The surface that this nanobody covers is largely helical, with exposed hydrophobic side chains lying beside charged and polar ones. It belongs to a RelE/ParE family toxin of a type II toxin-antitoxin system from Sphingobacteriaceae.

Target sequence: MAQRLIISSAAFDDFDRIIAFNNNRNHSEIYSKKIIKGLFDRFKKLAQNPRLGLRTSQANIYLLIWTDFYIYYKYTDQHSDIIIINVFHQKENI

Starting nanobody: QVQLVESGGGLVQAEGSLRLSCLVSGDAIGSLLLGWYRQAPGKQREFVARIYFGGLIFYADSVRGRFTISKDNSKKTLYLQMGSLQPEDTAVYYCRLVLNKDYWGQGTQVTVSS

All structures and changes in binding described here are computed, not measured in the laboratory. Residues are numbered sequentially along each chain, without an antibody numbering scheme, and mutations are always in the nanobody.

## Candidate 1: position 56

The first candidate has isoleucine in place of Leu56, a CDR2 residue resting against target Phe40. According to the model, the mutation likely has little effect on binding, and it is not kept. Isoleucine meets the same ring, suggesting that either branched hydrocarbon serves here.

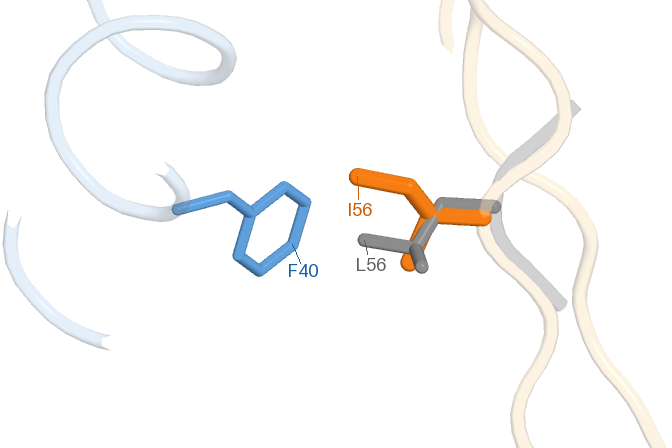
Isoleucine in place of Leu56 beside target Phe40, with the old side chain gray, the new one orange and target residues blue. These views use one predicted model apiece and draw its polar contacts as dashes; the discussion ignores those that don't recur across predictions.

## Candidate 2: position 32

Tryptophan is tried in place of Leu32, which reaches from CDR1 to target Ile19, Ser32, Lys33 and Ile36 while its backbone hydrogen-bonds to Glu29. In the prediction, this seems to hurt binding badly. No reliable arrangement of the complex emerges, perhaps because the indole is too large for so enclosed a site.

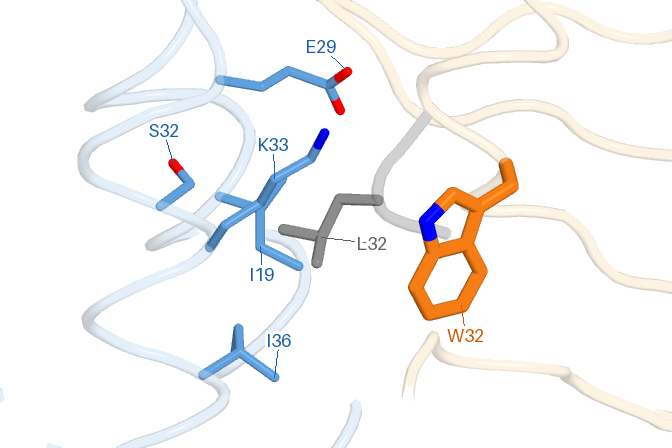
Tryptophan in place of Leu32, laid onto the earlier design's pose, with target Ile19, Glu29, Ser32, Lys33 and Ile36.

## Candidate 3: position 33

This candidate carries glutamine in place of Leu33, a CDR1 residue that only grazes target Asp16 and Ile19. It is a far stronger predicted binder and becomes the best design so far. Gln33 hydrogen-bonds to Asp16, and an amide probably suits that carboxylate better than a hydrocarbon does. Elsewhere, nanobody Gly30 gains a backbone hydrogen bond to target Lys33, and Val98 now contacts Asp16, although Arg50 loses its salt bridge to that aspartate.

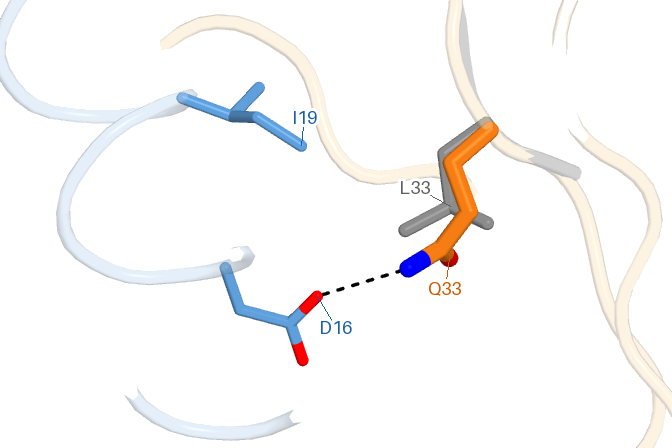
Glutamine in place of Leu33, with target Asp16 and Ile19.

## Candidate 4: position 100

In CDR3, leucine is put in place of Asn100, which lies against target Asn24. The screen predicts much weaker binding, and the mutation is dropped. The model cannot place this nanobody with confidence; a purely hydrophobic side chain may be ill suited to this polar patch.

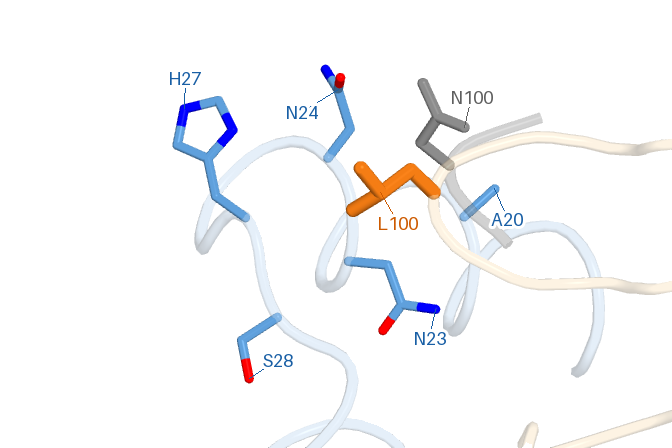
Leucine in place of Asn100, with target Ala20, Asn23, Asn24, His27 and Ser28.

## Candidate 5: positions 30, 56 and 100

Three mutations come together: asparagine in place of Gly30, isoleucine in place of Leu56 and threonine in place of Asn100. The old residues contact target Lys33 (through the backbone), Phe40 and Asn24, respectively. For this combination, predicted binding is higher, and all three are carried forward.

Asn30 and Ile56 preserve the earlier contacts, while Thr100 touches target Asn23 and Asn24 and forms a backbone hydrogen bond to the latter. A small polar residue plausibly fits there, but no single mutation can be credited, and Ile56 alone made little difference earlier.

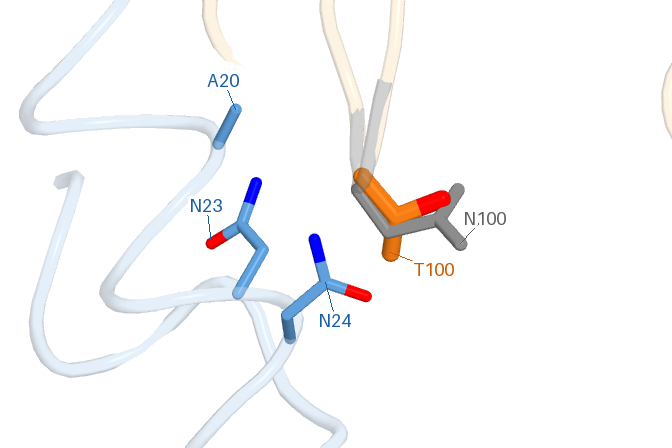
Threonine in place of Asn100, with target Ala20, Asn23 and Asn24.

## Candidate 6: position 101

Here arginine stands in place of Lys101, a CDR3 residue that just brushes target Ala20. The model suggests that binding is essentially unaffected, so lysine stays. Arginine is equally peripheral and keeps the positive charge, which may explain the indifference.

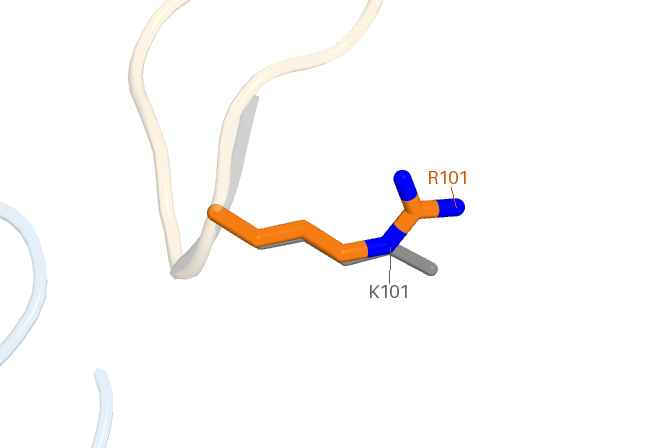
Arginine in place of Lys101, with no target residue close enough to be drawn.

## Candidate 7: position 53

Asparagine is introduced in place of Phe53, whose ring extends from CDR2 to target Lys33. The exchange seems not to matter for modelled binding and is not adopted. Asparagine still reaches the lysine, so this contact apparently needs no aromatic ring.

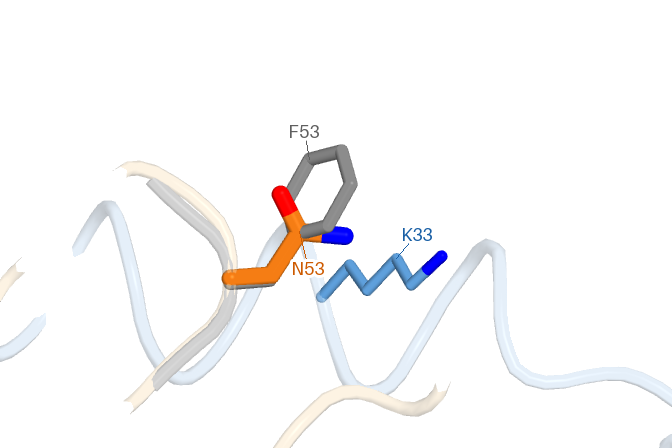
Asparagine in place of Phe53, with target Lys33.

## Candidate 8: position 99

The mutation is threonine in place of Leu99, a CDR3 residue that leans on target Glu29 and hydrogen-bonds through its backbone to Asn23. This nanobody is predicted to bind far more weakly than the best design so far. The hydrogen bond survives, but the Glu29 contact disappears, and neighbouring Val98 loses touch with target Asp16 and Ile19. Leucine's longer side chain may help seat the whole loop.

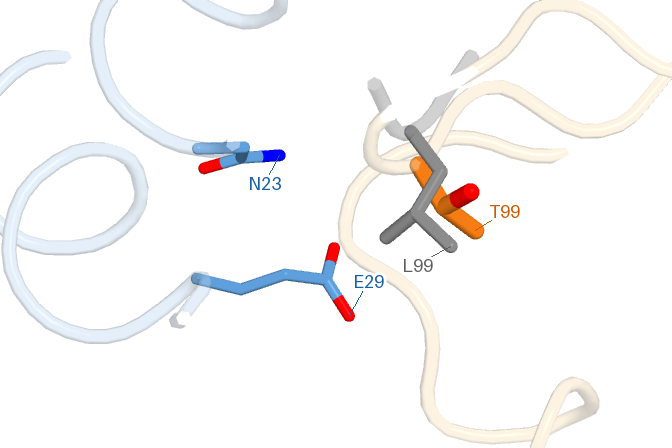
Threonine in place of Leu99, with target Asn23 and Glu29.

## Candidate 9: position 32

Tyrosine is tested in place of Leu32, which sits among target Ile19, Ser32, Lys33 and Ile36. The calculation predicts a large loss of binding, and leucine remains. Tyrosine keeps Ile19, Ile36 and the backbone bond to Glu29, reaches Phe15 and hydrogen-bonds to Asp16. However, it gives up target Ser32 and Lys33, and nanobody Val98 separates from Ile19. As with tryptophan, bulk is the likely problem, and a new hydrogen bond does not compensate.

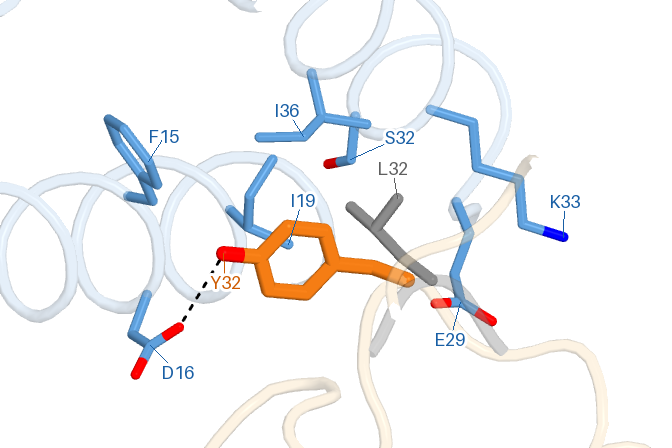
Tyrosine in place of Leu32, with target Phe15, Asp16, Ile19, Glu29, Ser32, Lys33 and Ile36.

## Candidate 10: position 58

This candidate has leucine in place of Phe58, the CDR2 residue nestled against target Ile7, Phe12 and Phe40. Computed binding is much lower, and the mutation is discarded. The complex has no dependable predicted geometry, but leucine may lack the reach and flat face needed to span this hydrophobic cluster.

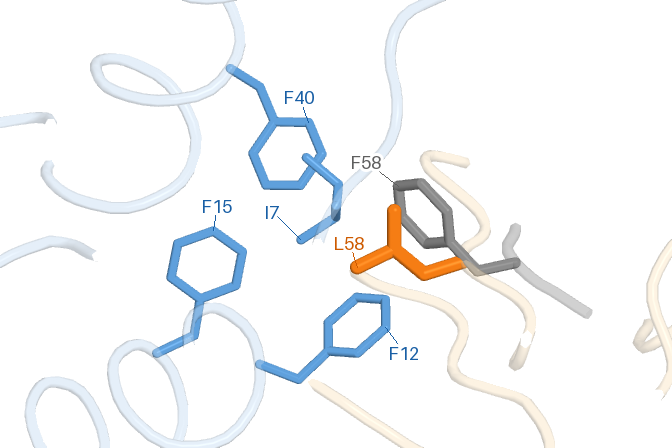
Leucine in place of Phe58, with target Ile7, Phe12, Phe15 and Phe40.

## Candidate 11: positions 33, 52 and 100

The mutations are asparagine in place of Gln33, leucine in place of Tyr52 and leucine in place of Thr100. Gln33 hydrogen-bonds to target Asp16, Tyr52 in CDR2 covers Phe12, Ile36 and Phe40, and Thr100 meets Asn23 and Asn24. By the model's account, the set likely diminishes binding severely, and none is retained. With no trustworthy pose, the blame cannot be apportioned, although leucine at position 100 already fared poorly alone.

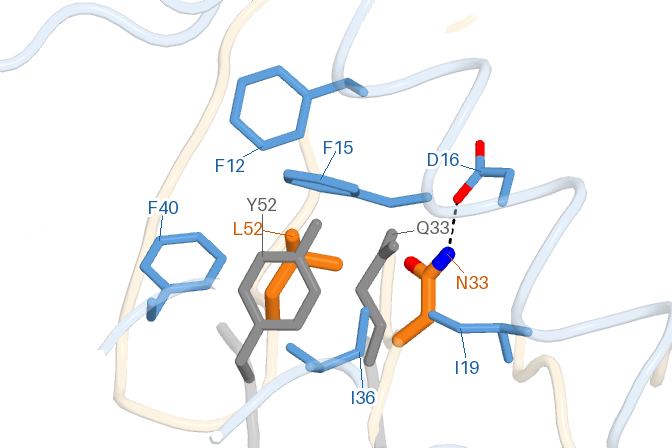
Leucine in place of Tyr52 and asparagine in place of Gln33, with target Phe12, Phe15, Asp16, Ile19, Ile36 and Phe40.

## Candidate 12: position 52

Serine in place of Tyr52 changes the residue lying across target Phe12, Ile36 and Phe40. It appears to harm predicted binding greatly, so tyrosine stays. The model settles on no convincing complex, possibly because serine is too small to cover these hydrophobic side chains.

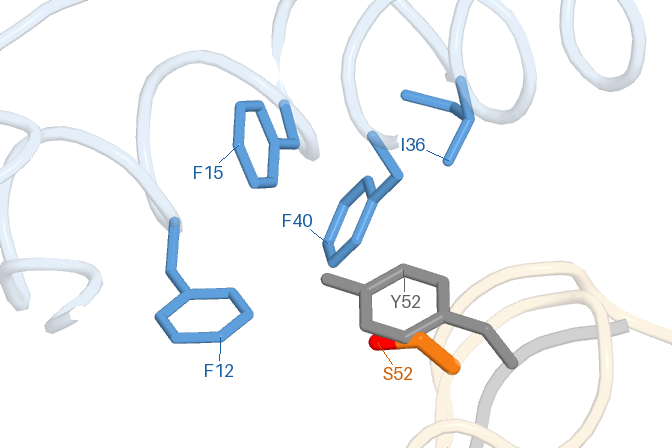
Serine in place of Tyr52, with target Phe12, Phe15, Ile36 and Phe40.

## Candidate 13: position 58

Tyrosine in place of Phe58 adds a hydroxyl to the ring that contacts target Ile7, Phe12 and Phe40. The resulting nanobody is a far weaker predicted binder than the best design so far. Of those partners, only Phe12 remains. Taken with the leucine result, this suggests that the site needs both phenylalanine's shape and its nonpolar tip.

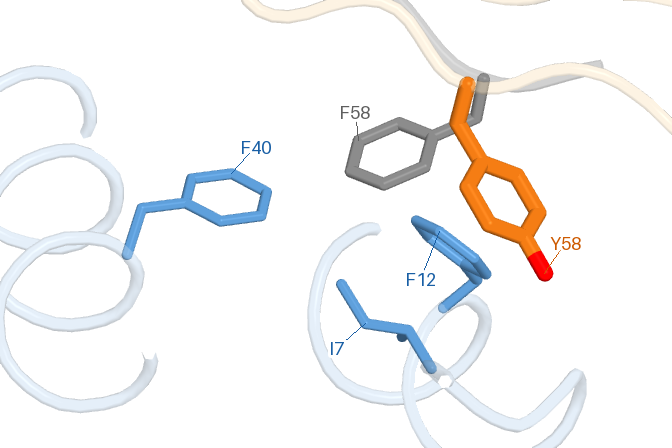
Tyrosine in place of Phe58, with target Ile7, Phe12 and Phe40.

## Candidate 14: position 52

Tryptophan is substituted in place of Tyr52, again opposite target Phe12, Ile36 and Phe40. In the screen, it is predicted to weaken binding sharply and is set aside. Its placement is too uncertain to interpret, but since both smaller and larger residues fare poorly, the site probably demands a close match in size.

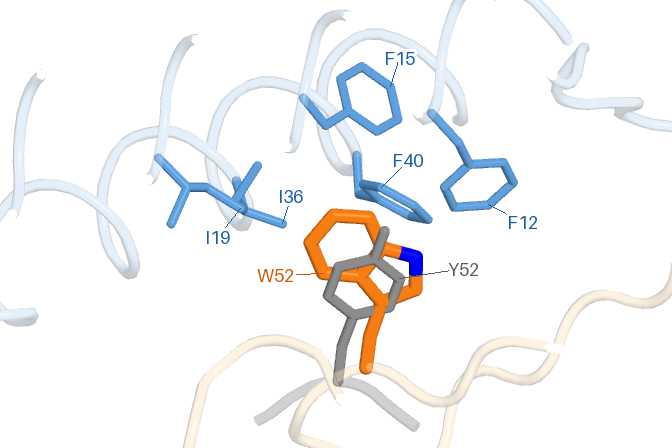
Tryptophan in place of Tyr52, with target Phe12, Phe15, Ile19, Ile36 and Phe40.

## Candidate 15: position 32

Valine is examined in place of Leu32, whose side chain touches target Ile19, Ser32, Lys33 and Ile36. For this mutation, modelled binding is higher, making it the best design so far. Valine drops target Ser32 but keeps the other contacts, including the backbone bond to Glu29. Meanwhile, nanobody Phe53 gains target Ile36, and Tyr52 loses Phe12. A compact side chain may let the loops settle against the helices, consistent with the poor showing of tryptophan and tyrosine.

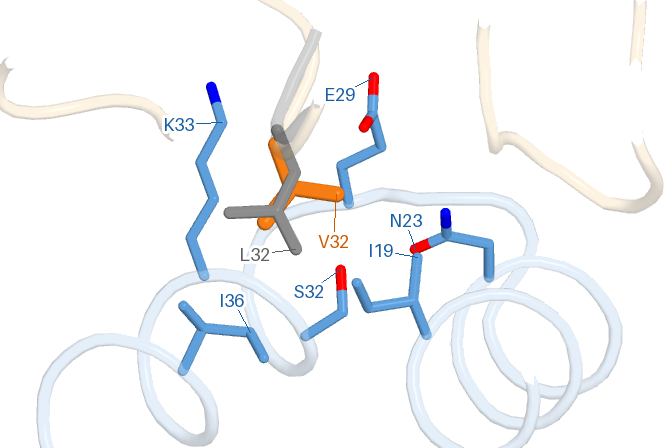
Valine in place of Leu32, with target Ile19, Asn23, Glu29, Ser32, Lys33 and Ile36.

## Candidate 16: position 96

This candidate places lysine in place of Arg96, which forms a salt bridge from CDR3 to target Asp16. The model indicates that binding likely changes little, and arginine is retained. Lysine preserves the bridge, so either positive residue seems adequate, although nanobody Asp102 now lies near the like-charged Asp16.

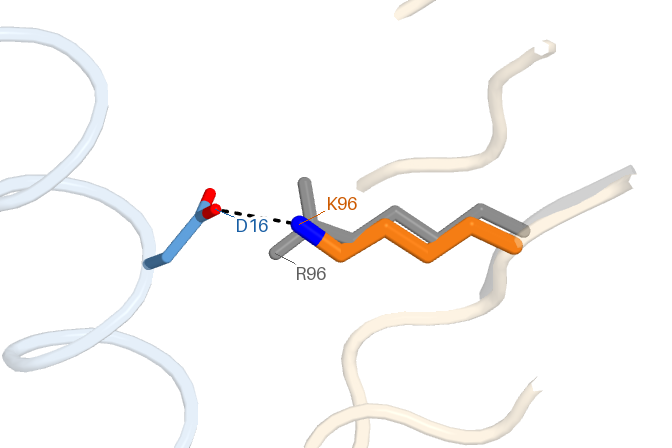
Lysine in place of Arg96, with target Asp16.

## What the predictions favor

The best design overall is candidate 15, which carries Asn30, Val32, Gln33, Ile56 and Thr100. Its interface is modelled confidently, and it is predicted to bind far better than the starting nanobody.

Final sequence: QVQLVESGGGLVQAEGSLRLSCLVSGDAINSVQLGWYRQAPGKQREFVARIYFGGIIFYADSVRGRFTISKDNSKKTLYLQMGSLQPEDTAVYYCRLVLTKDYWGQGTQVTVSS

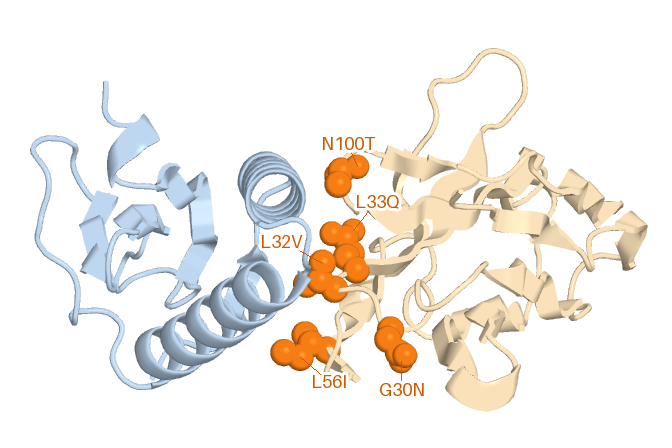
The whole final complex, with the target pale blue, the nanobody pale orange and the side chains that differ from the start as orange spheres.

The predictions favor closely fitted hydrophobic contacts bordered by polar ones. The target's Ile7, Phe12, Ile36 and Phe40 are best covered by phenylalanine at nanobody position 58 and tyrosine at 52, while position 32 favors a compact aliphatic residue against target Ile19 and Ile36. Target Asp16 suits glutamine at 33 and a positive charge at 96. Near target Asn23, Asn24 and Glu29, the model prefers leucine at 99 and a small polar residue at 100. Positions 53, 56 and 101 tolerate the substitutions tried.

The changes to avoid, on these predictions, are large aromatics at 32, a much smaller or larger residue at 52, loss of the ring or an added hydroxyl at 58, threonine at 99 and leucine at 100.